The starting design was a nanobody that sat against a largely helical patch of a cell wall hydrolase from Glaesserella parasuis, touching it with all three CDRs. Every structure here was computed, and every verdict on binding came from a prediction, not a measurement.

Target: MQNISFTEQILYHAKRSEPHESCGFVVSKGGELRYFPCENVAVDPINHFEISPDDWIRAESVGEIVAVVHSHPDSENEKGLPYLSTADRECQVRLNLPFWLACSGKLQKFRPI

Starting nanobody: QLQLVESGGGLVQPGGSLRLSCEASGSVSSISYMAWYRQAPGKQRELVAWILRTGLTNYADSVKGRFTISRDNAKNTVYLQMNSLRPEDTAIYYCAAFVLRRGVKTEHWGKGTPVTVSS

Here is the predicted structure of the unmutated complex.
Amino acid sequence: MQNISFTEQILYHAKRSEPHESCGFVVSKGGELRYFPCENVAVDPINHFEISPDDWIRAESVGEIVAVVHSHPDSENEKGLPYLSTADRECQVRLNLPFWLACSGKLQKFRPI
Amino acid sequence: QLQLVESGGGLVQPGGSLRLSCEASGSVSSISYMAWYRQAPGKQRELVAWILRTGLTNYADSVKGRFTISRDNAKNTVYLQMNSLRPEDTAIYYCAAFVLRRGVKTEHWGKGTPVTVSS
Repeated sequence: MQNISFTEQILYHAKRSEPHESCGFVVSKGGELRYFPCENVAVDPINHFEISPDDWIRAESVGEIVAVVHSHPDSENEKGLPYLSTADRECQVRLNLPFWLACSGKLQKFRPI
Repeated sequence: QLQLVESGGGLVQPGGSLRLSCEASGSVSSISYMAWYRQAPGKQRELVAWILRTGLTNYADSVKGRFTISRDNAKNTVYLQMNSLRPEDTAIYYCAAFVLRRGVKTEHWGKGTPVTVSS
């Protein structure tokens, strides 16, 4: 897997997942960043994301998790919101990790508070 | 060989609290994560909370803000603090440990500890 396309992998996964939120991890191995895509196991995957403990452990076996990634998909009537919701921020505080957000073909990075 | 023993269940009034314990013994270093599940009569077993070795936790929506999973590494014990208990929390609570090795997931279950919340 070549590293030069990992951000394209993130955006591709987000697009393929519509209307569901995509999710996954950015992992670092040997100084190289990689995307680890995960299944969104939330009960309501259109409006929420949830990553299974199995995927947390599998990602940790690949390398150091440096960010959680998820998407805000567009709907028929409006574009996805290009910022973390209050619920996303609460999750980020608990996890103490950067969140990367894929939204409308763009990737934004949010540092933990 | 991995063994799990739950304790701490009992009868409690609505609004009360209980603390469940799950002591792991045997091949404890092989455990990837631990969890609490519950099963009410006539219902499917459902996830309550899980905890990774790193300390990361997650909860079912029905228990968020009321239940807290935690662990004591020195005692190889995982706890479930259950506050603001409701009659719908009545169930047998099971401790589970999961071993992820070479793409294979192995499950280990305790025998369960009953919790009754009387209305």

Numbering runs sequentially along each chain, with no antibody scheme. The binder's Y33, W50 and L52 covered a hydrophobic surface formed by target P53, W56 and I57, while binder L56 lay against target W56 and L95. Target D54 took a hydrogen bond from binder Y33 and a salt bridge from binder K105, and binder L100 rested on target D54 and I57. In CDR2, N58 hydrogen-bonded to target E50, and the T57 backbone to target R94.

All changes were in the binder, and each round was built on and compared with the best design so far, the baseline.

## Round 1: L100F and K105P

The L100F/K105P variant looked like a far worse binder than the baseline in the prediction. L100 had touched target D54 and I57, and K105 had paired with that aspartate. Proline removes the charge and restricts the backbone, which may have upset CDR3, but no reliable complex emerged to show it.

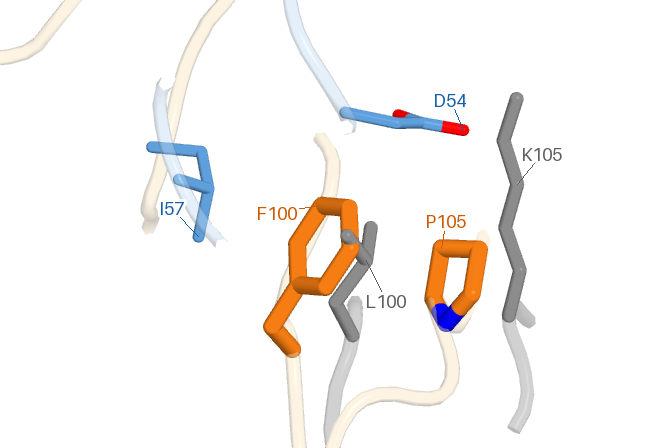
L100F and K105P near target D54 and I57, with old side chains in gray, new ones in orange and target residues in blue. Throughout, dashed lines are the polar contacts of just the one model drawn; the description keeps to bonds found in a majority of the models.

## Round 2: S32V and N58Q

The call for S32V with N58Q was that predicted binding fell sharply. S32 had only grazed target I57, while N58 had hydrogen-bonded to target E50. Glutamine's extra length might have spoiled that bond, though the variant could not be placed with confidence.

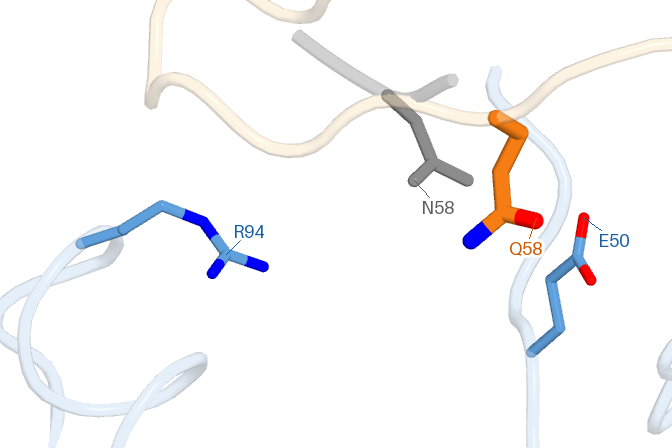
N58Q with target E50 and R94.

## Round 3: V28I, V99I and L100H

Set against the baseline, V28I, V99I and L100H were predicted to bind better, and all three were carried forward. Histidine kept leucine's packing against target D54 and I57 and added a hydrogen bond to D54. Binder positions 28 and 99 made no lasting contact before or after. Target I57 also gained binder S32 as a packing partner while losing Y33 and L52. A polar ring plausibly suited the aspartate better than leucine had, but that change was not tested alone.

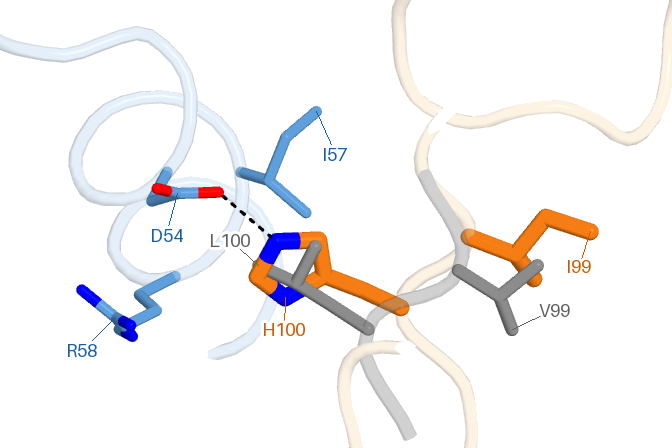
L100H and V99I with target D54, I57 and R58.

## Round 4: L52Y, L56Y and Y59F

L52Y, L56Y and Y59F were likely a major setback for predicted binding. The two leucines had covered target P53, W56 and L95, whereas Y59 had only brushed target E50. The model found no convincing arrangement, perhaps because the tyrosines were too bulky for the space around target W56.

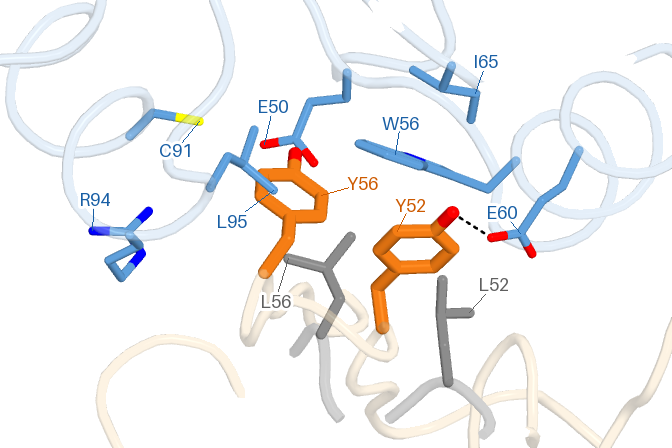
L56Y and L52Y with target residues including W56, E60, R94 and L95.

## Round 5: L56M and K105H

As modelled, the L56M/K105H variant looked like a much weaker binder than the baseline. Its position on the target was uncertain. Histidine is mostly neutral, so it probably could not replace lysine's salt bridge to target D54, and flexible methionine may have fitted target W56 and L95 less well than leucine.

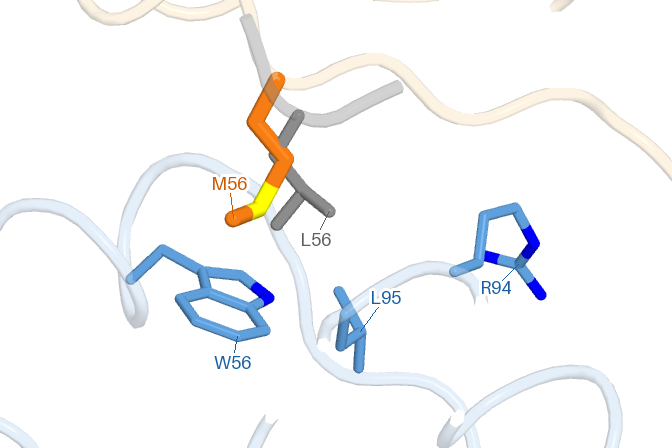
L56M beside target W56, R94 and L95.

## Round 6: S32D and Y59N

For S32D with Y59N, computed binding went up, and the pair joined the baseline. D32 lay against target I57 as serine had, and N59 gave up the tyrosine's faint touch on target E50. Next door, binder N58 gained a hydrogen bond to target R94. The benefit may have been indirect, since the changed residues' own contacts did not explain it.

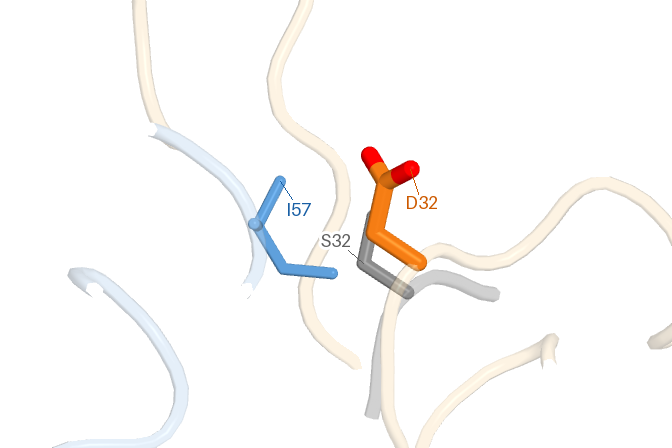
S32D beside target I57.

## Round 7: Y33L, W50F and N58E

Compared with the baseline, Y33L, W50F and N58E came out far worse in the prediction. No dependable binding mode remained. Leucine could not supply Y33's hydrogen bond to target D54, and phenylalanine offered less surface than W50 to target P53 and W56. Glutamate might have suited N58's partner, target R94, but it did not rescue the combination.

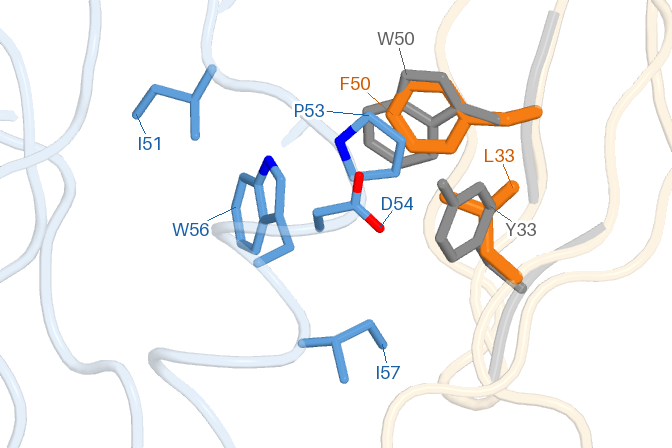
Y33L and W50F laid onto the earlier design's pose, near target P53, D54, W56 and I57.

## Round 8: W50F and K105N

W50F with K105N was predicted to be a large step back. The pair shrank the ring that had met target P53 and W56 and removed the charge facing target D54. Either loss could have been why the variant had no clear placement.

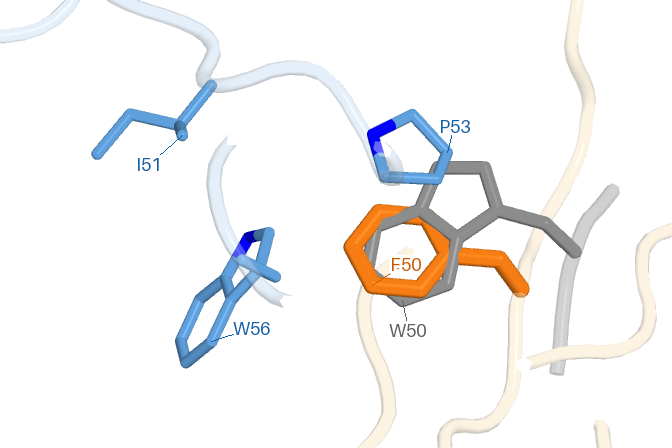
W50F with target I51, P53 and W56.

## Round 9: D32E and L56Y

The D32E/L56Y variant looked far poorer than the baseline in predicted binding. D32 had rested on target I57, and L56 on target W56 and L95. Both replacements were larger, so crowding was a reasonable guess, although the complex was too uncertain to confirm it.

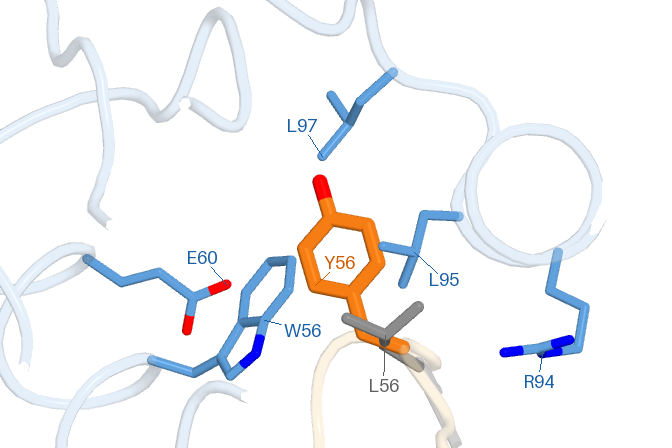
L56Y among target W56, E60, R94, L95 and L97.

## Round 10: D32Y and W50Y

The verdict on D32Y with W50Y was a steep drop in modelled binding. New contacts could not be assigned. One tyrosine added bulk where D32 had met target I57, and the other may have covered target P53 and W56 less fully than tryptophan's double ring.

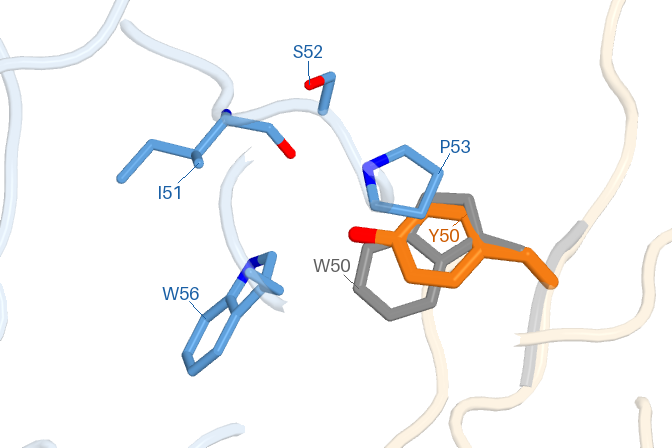
W50Y overlaid on the earlier design's pose, with target I51, S52, P53 and W56.

## Round 11: T54N and H100V

Relative to the baseline, T54N with H100V was computed to bind far worse. T54 had hardly reached target E60, but H100 had hydrogen-bonded to target D54, which valine's side chain cannot do. That seemed the likelier cost, though there was no trustworthy structure to check.

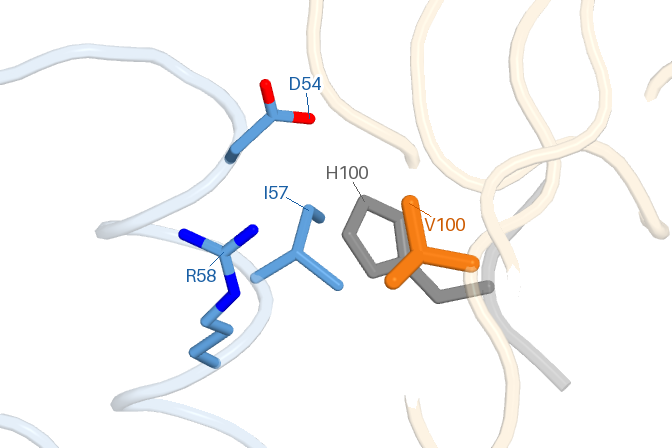
H100V placed on the earlier design's pose, near target D54, I57 and R58.

## Round 12: D32W and W50V

D32W with W50V was likely a severe setback, going by the prediction. Valine removed the broad aromatic face that had met target P53 and W56. A new tryptophan near target I57 did not make up for it, and the nanobody had no well-defined seat.

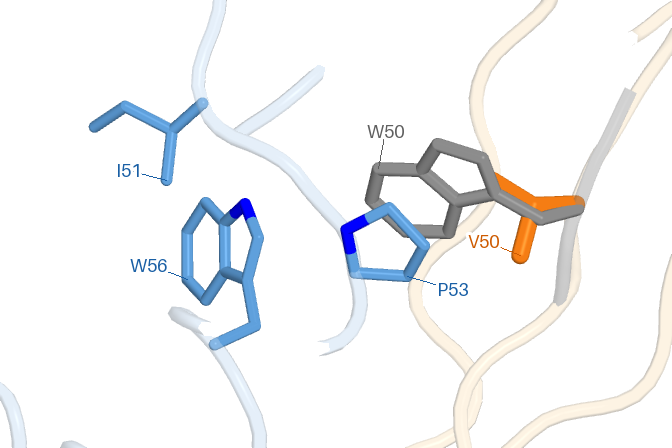
W50V laid onto the earlier design's pose, with target I51, P53 and W56.

## Round 13: D32K and Y33F

In the model, the D32K/Y33F variant looked like a much worse binder than the baseline. Phenylalanine kept the ring but lacked the hydroxyl for bonding to target D54, while lysine reversed the charge beside target I57. With two changes and no credible complex, the hydroxyl's importance remained an inference.

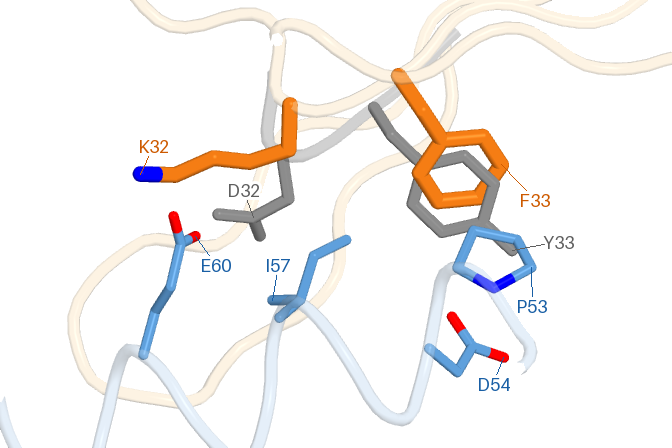
Y33F and D32K with target P53, D54, I57 and E60.

## Round 14: T54N and H100F

For T54N with H100F, the call was that expected binding fell a long way. The nanobody docked differently, with F100 against target P53 and W56 instead of histidine's partners, D54 and I57. Binder N54 made no consistent contact. A ring unable to hydrogen-bond may have preferred the hydrophobic patch to the aspartate.

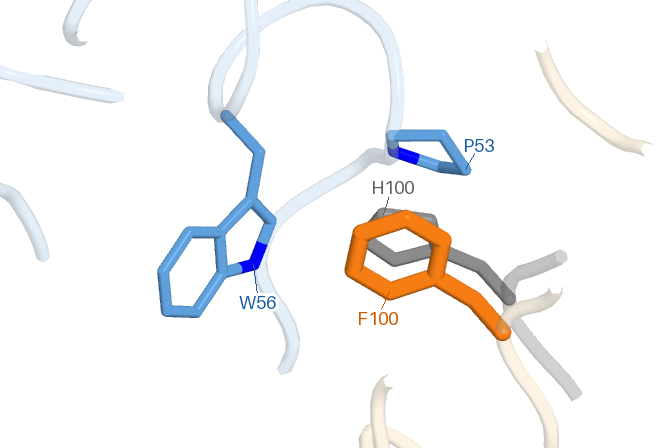
H100F near target P53 and W56, with the old binder laid onto the new pose.

## Round 15: W50Y, T57Q and K105R

Against the baseline, W50Y, T57Q and K105R ranked far lower in predicted binding. How the variant sat was unresolved. In principle, glutamine could keep T57's backbone bond to target R94, and arginine the salt bridge to target D54. Suspicion therefore fell on the smaller ring facing target P53 and W56, without clearing the other two changes.

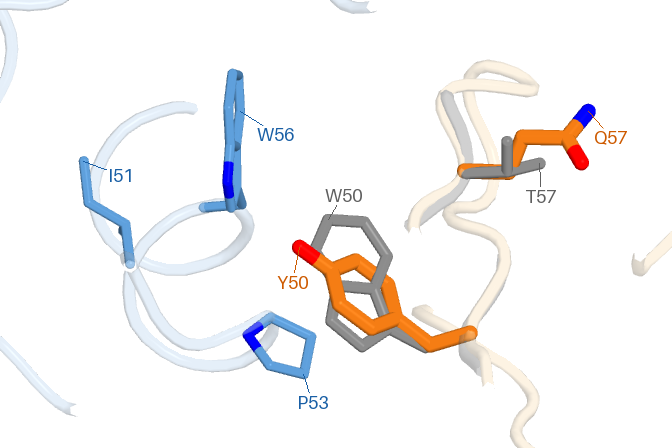
W50Y and T57Q overlaid on the earlier design's pose, with target I51, P53 and W56.

## Round 16: T54K and L56I

T54K with L56I was likely an improvement in modelled binding, and it became the baseline. K54 only skimmed target E60, as threonine had, and I56 stayed against target W56 while losing L95. Longer-range attraction between lysine and that glutamate may have helped, but the contacts themselves did not account for the gain.

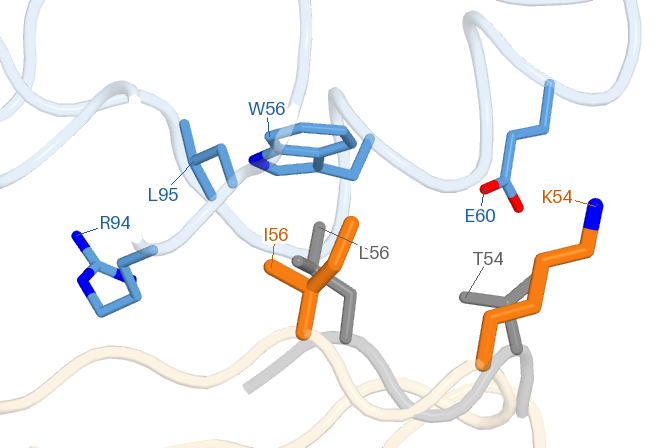
L56I and T54K with target W56, E60, R94 and L95.

## Round 17: W50V and H100K

The W50V/H100K variant looked far weaker than the baseline in computed binding. Lysine could in theory have paired with target D54, but histidine's ring against target D54 and I57 was gone, as was tryptophan's against target P53 and W56. The prediction settled on no reliable arrangement.

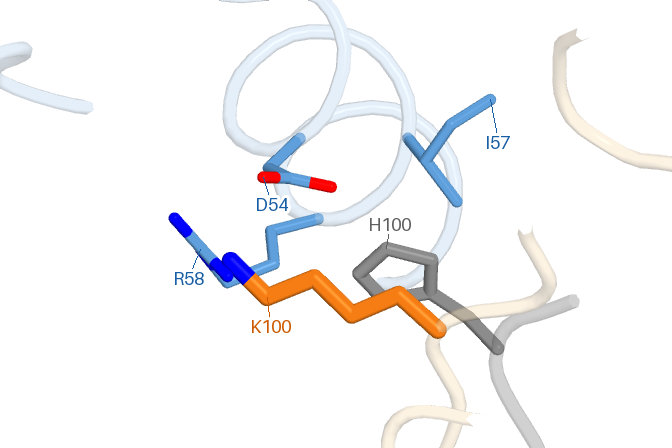
H100K placed on the earlier design's pose, beside target D54, I57 and R58.

## Round 18: I28T, D32S and H100V

With I28T, D32S and H100V, predicted binding was sharply down. Binder position 28 still had no stable contact, and S32 met target I57 as aspartate had. V100 also reached I57, but lost both the packing and the hydrogen bond to target D54. That loss was the most visible explanation, although removing the charge at binder position 32 could have contributed.

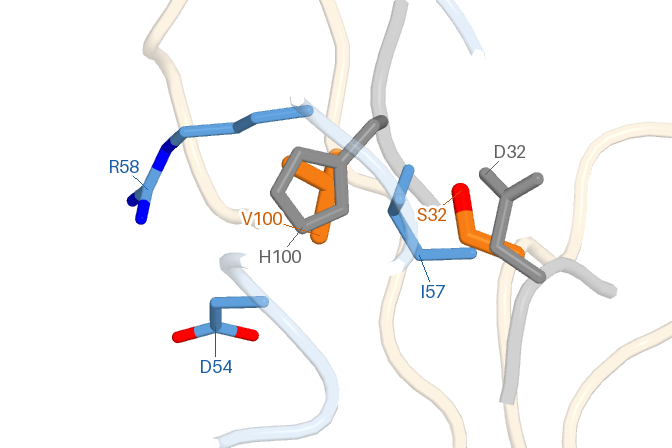
H100V and D32S with target D54, I57 and R58.

## Round 19: D32S and Y33G

Next to the baseline, D32S with Y33G was predicted to be far worse. Glycine deleted the side chain that had lain on target P53 and D54 and hydrogen-bonded to the latter. That probably mattered more than serine's return near target I57, though the variant's contacts could not be established.

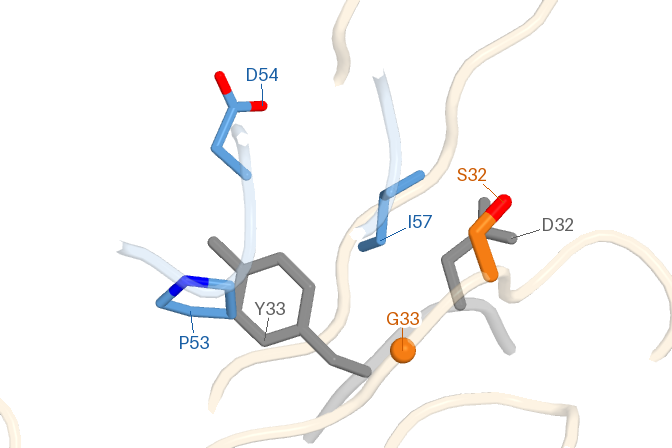
Y33G and D32S with target P53, D54 and I57.

## The final design and what the target wanted

The best design came from round 16 and carried V28I, S32D, T54K, L56I, Y59N, V99I and L100H. It was predicted to bind far better than the start, with a confidently modelled interface.

Final nanobody: QLQLVESGGGLVQPGGSLRLSCEASGSISSIDYMAWYRQAPGKQRELVAWILRKGITNNADSVKGRFTISRDNAKNTVYLQMNSLRPEDTAIYYCAAFIHRRGVKTEHWGKGTPVTVSS

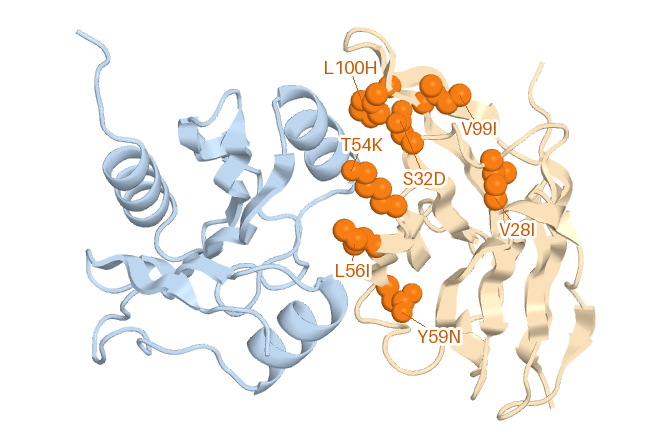
The whole final complex, with the target in pale blue, the binder in pale orange and side chains that differ from the start as orange spheres.

The predictions favored hydrophobic cover over target P53 and W56, supplied by the binder's aromatic Y33 and W50 and its branched aliphatic L52 and I56. They also favored surrounding target D54 with side chains that both packed and made polar bonds: binder Y33 and H100 for hydrogen bonds, and K105 for a salt bridge.

Around that core, the preferred design had a compact D32 against target I57, K54 near target E60, and the T57 backbone bonded to target R94. Binder N58 was no longer among the contacts. Target E50 formed a salt bridge with framework K64, though it also lay near the like-charged binder D61.

The predictions disfavored every variant that shrank binder W50, removed the Y33 hydroxyl, or replaced H100 or K105, even conservatively. The same went for longer or bulkier residues at binder position 32 and tyrosines at 52 or 56. Since changes always came in groups, these warnings applied to combinations and did not convict any single substitution. Overall, the predictions favored keeping the aromatic core and the lysine salt bridge, giving target D54 another polar partner, and tuning the edges.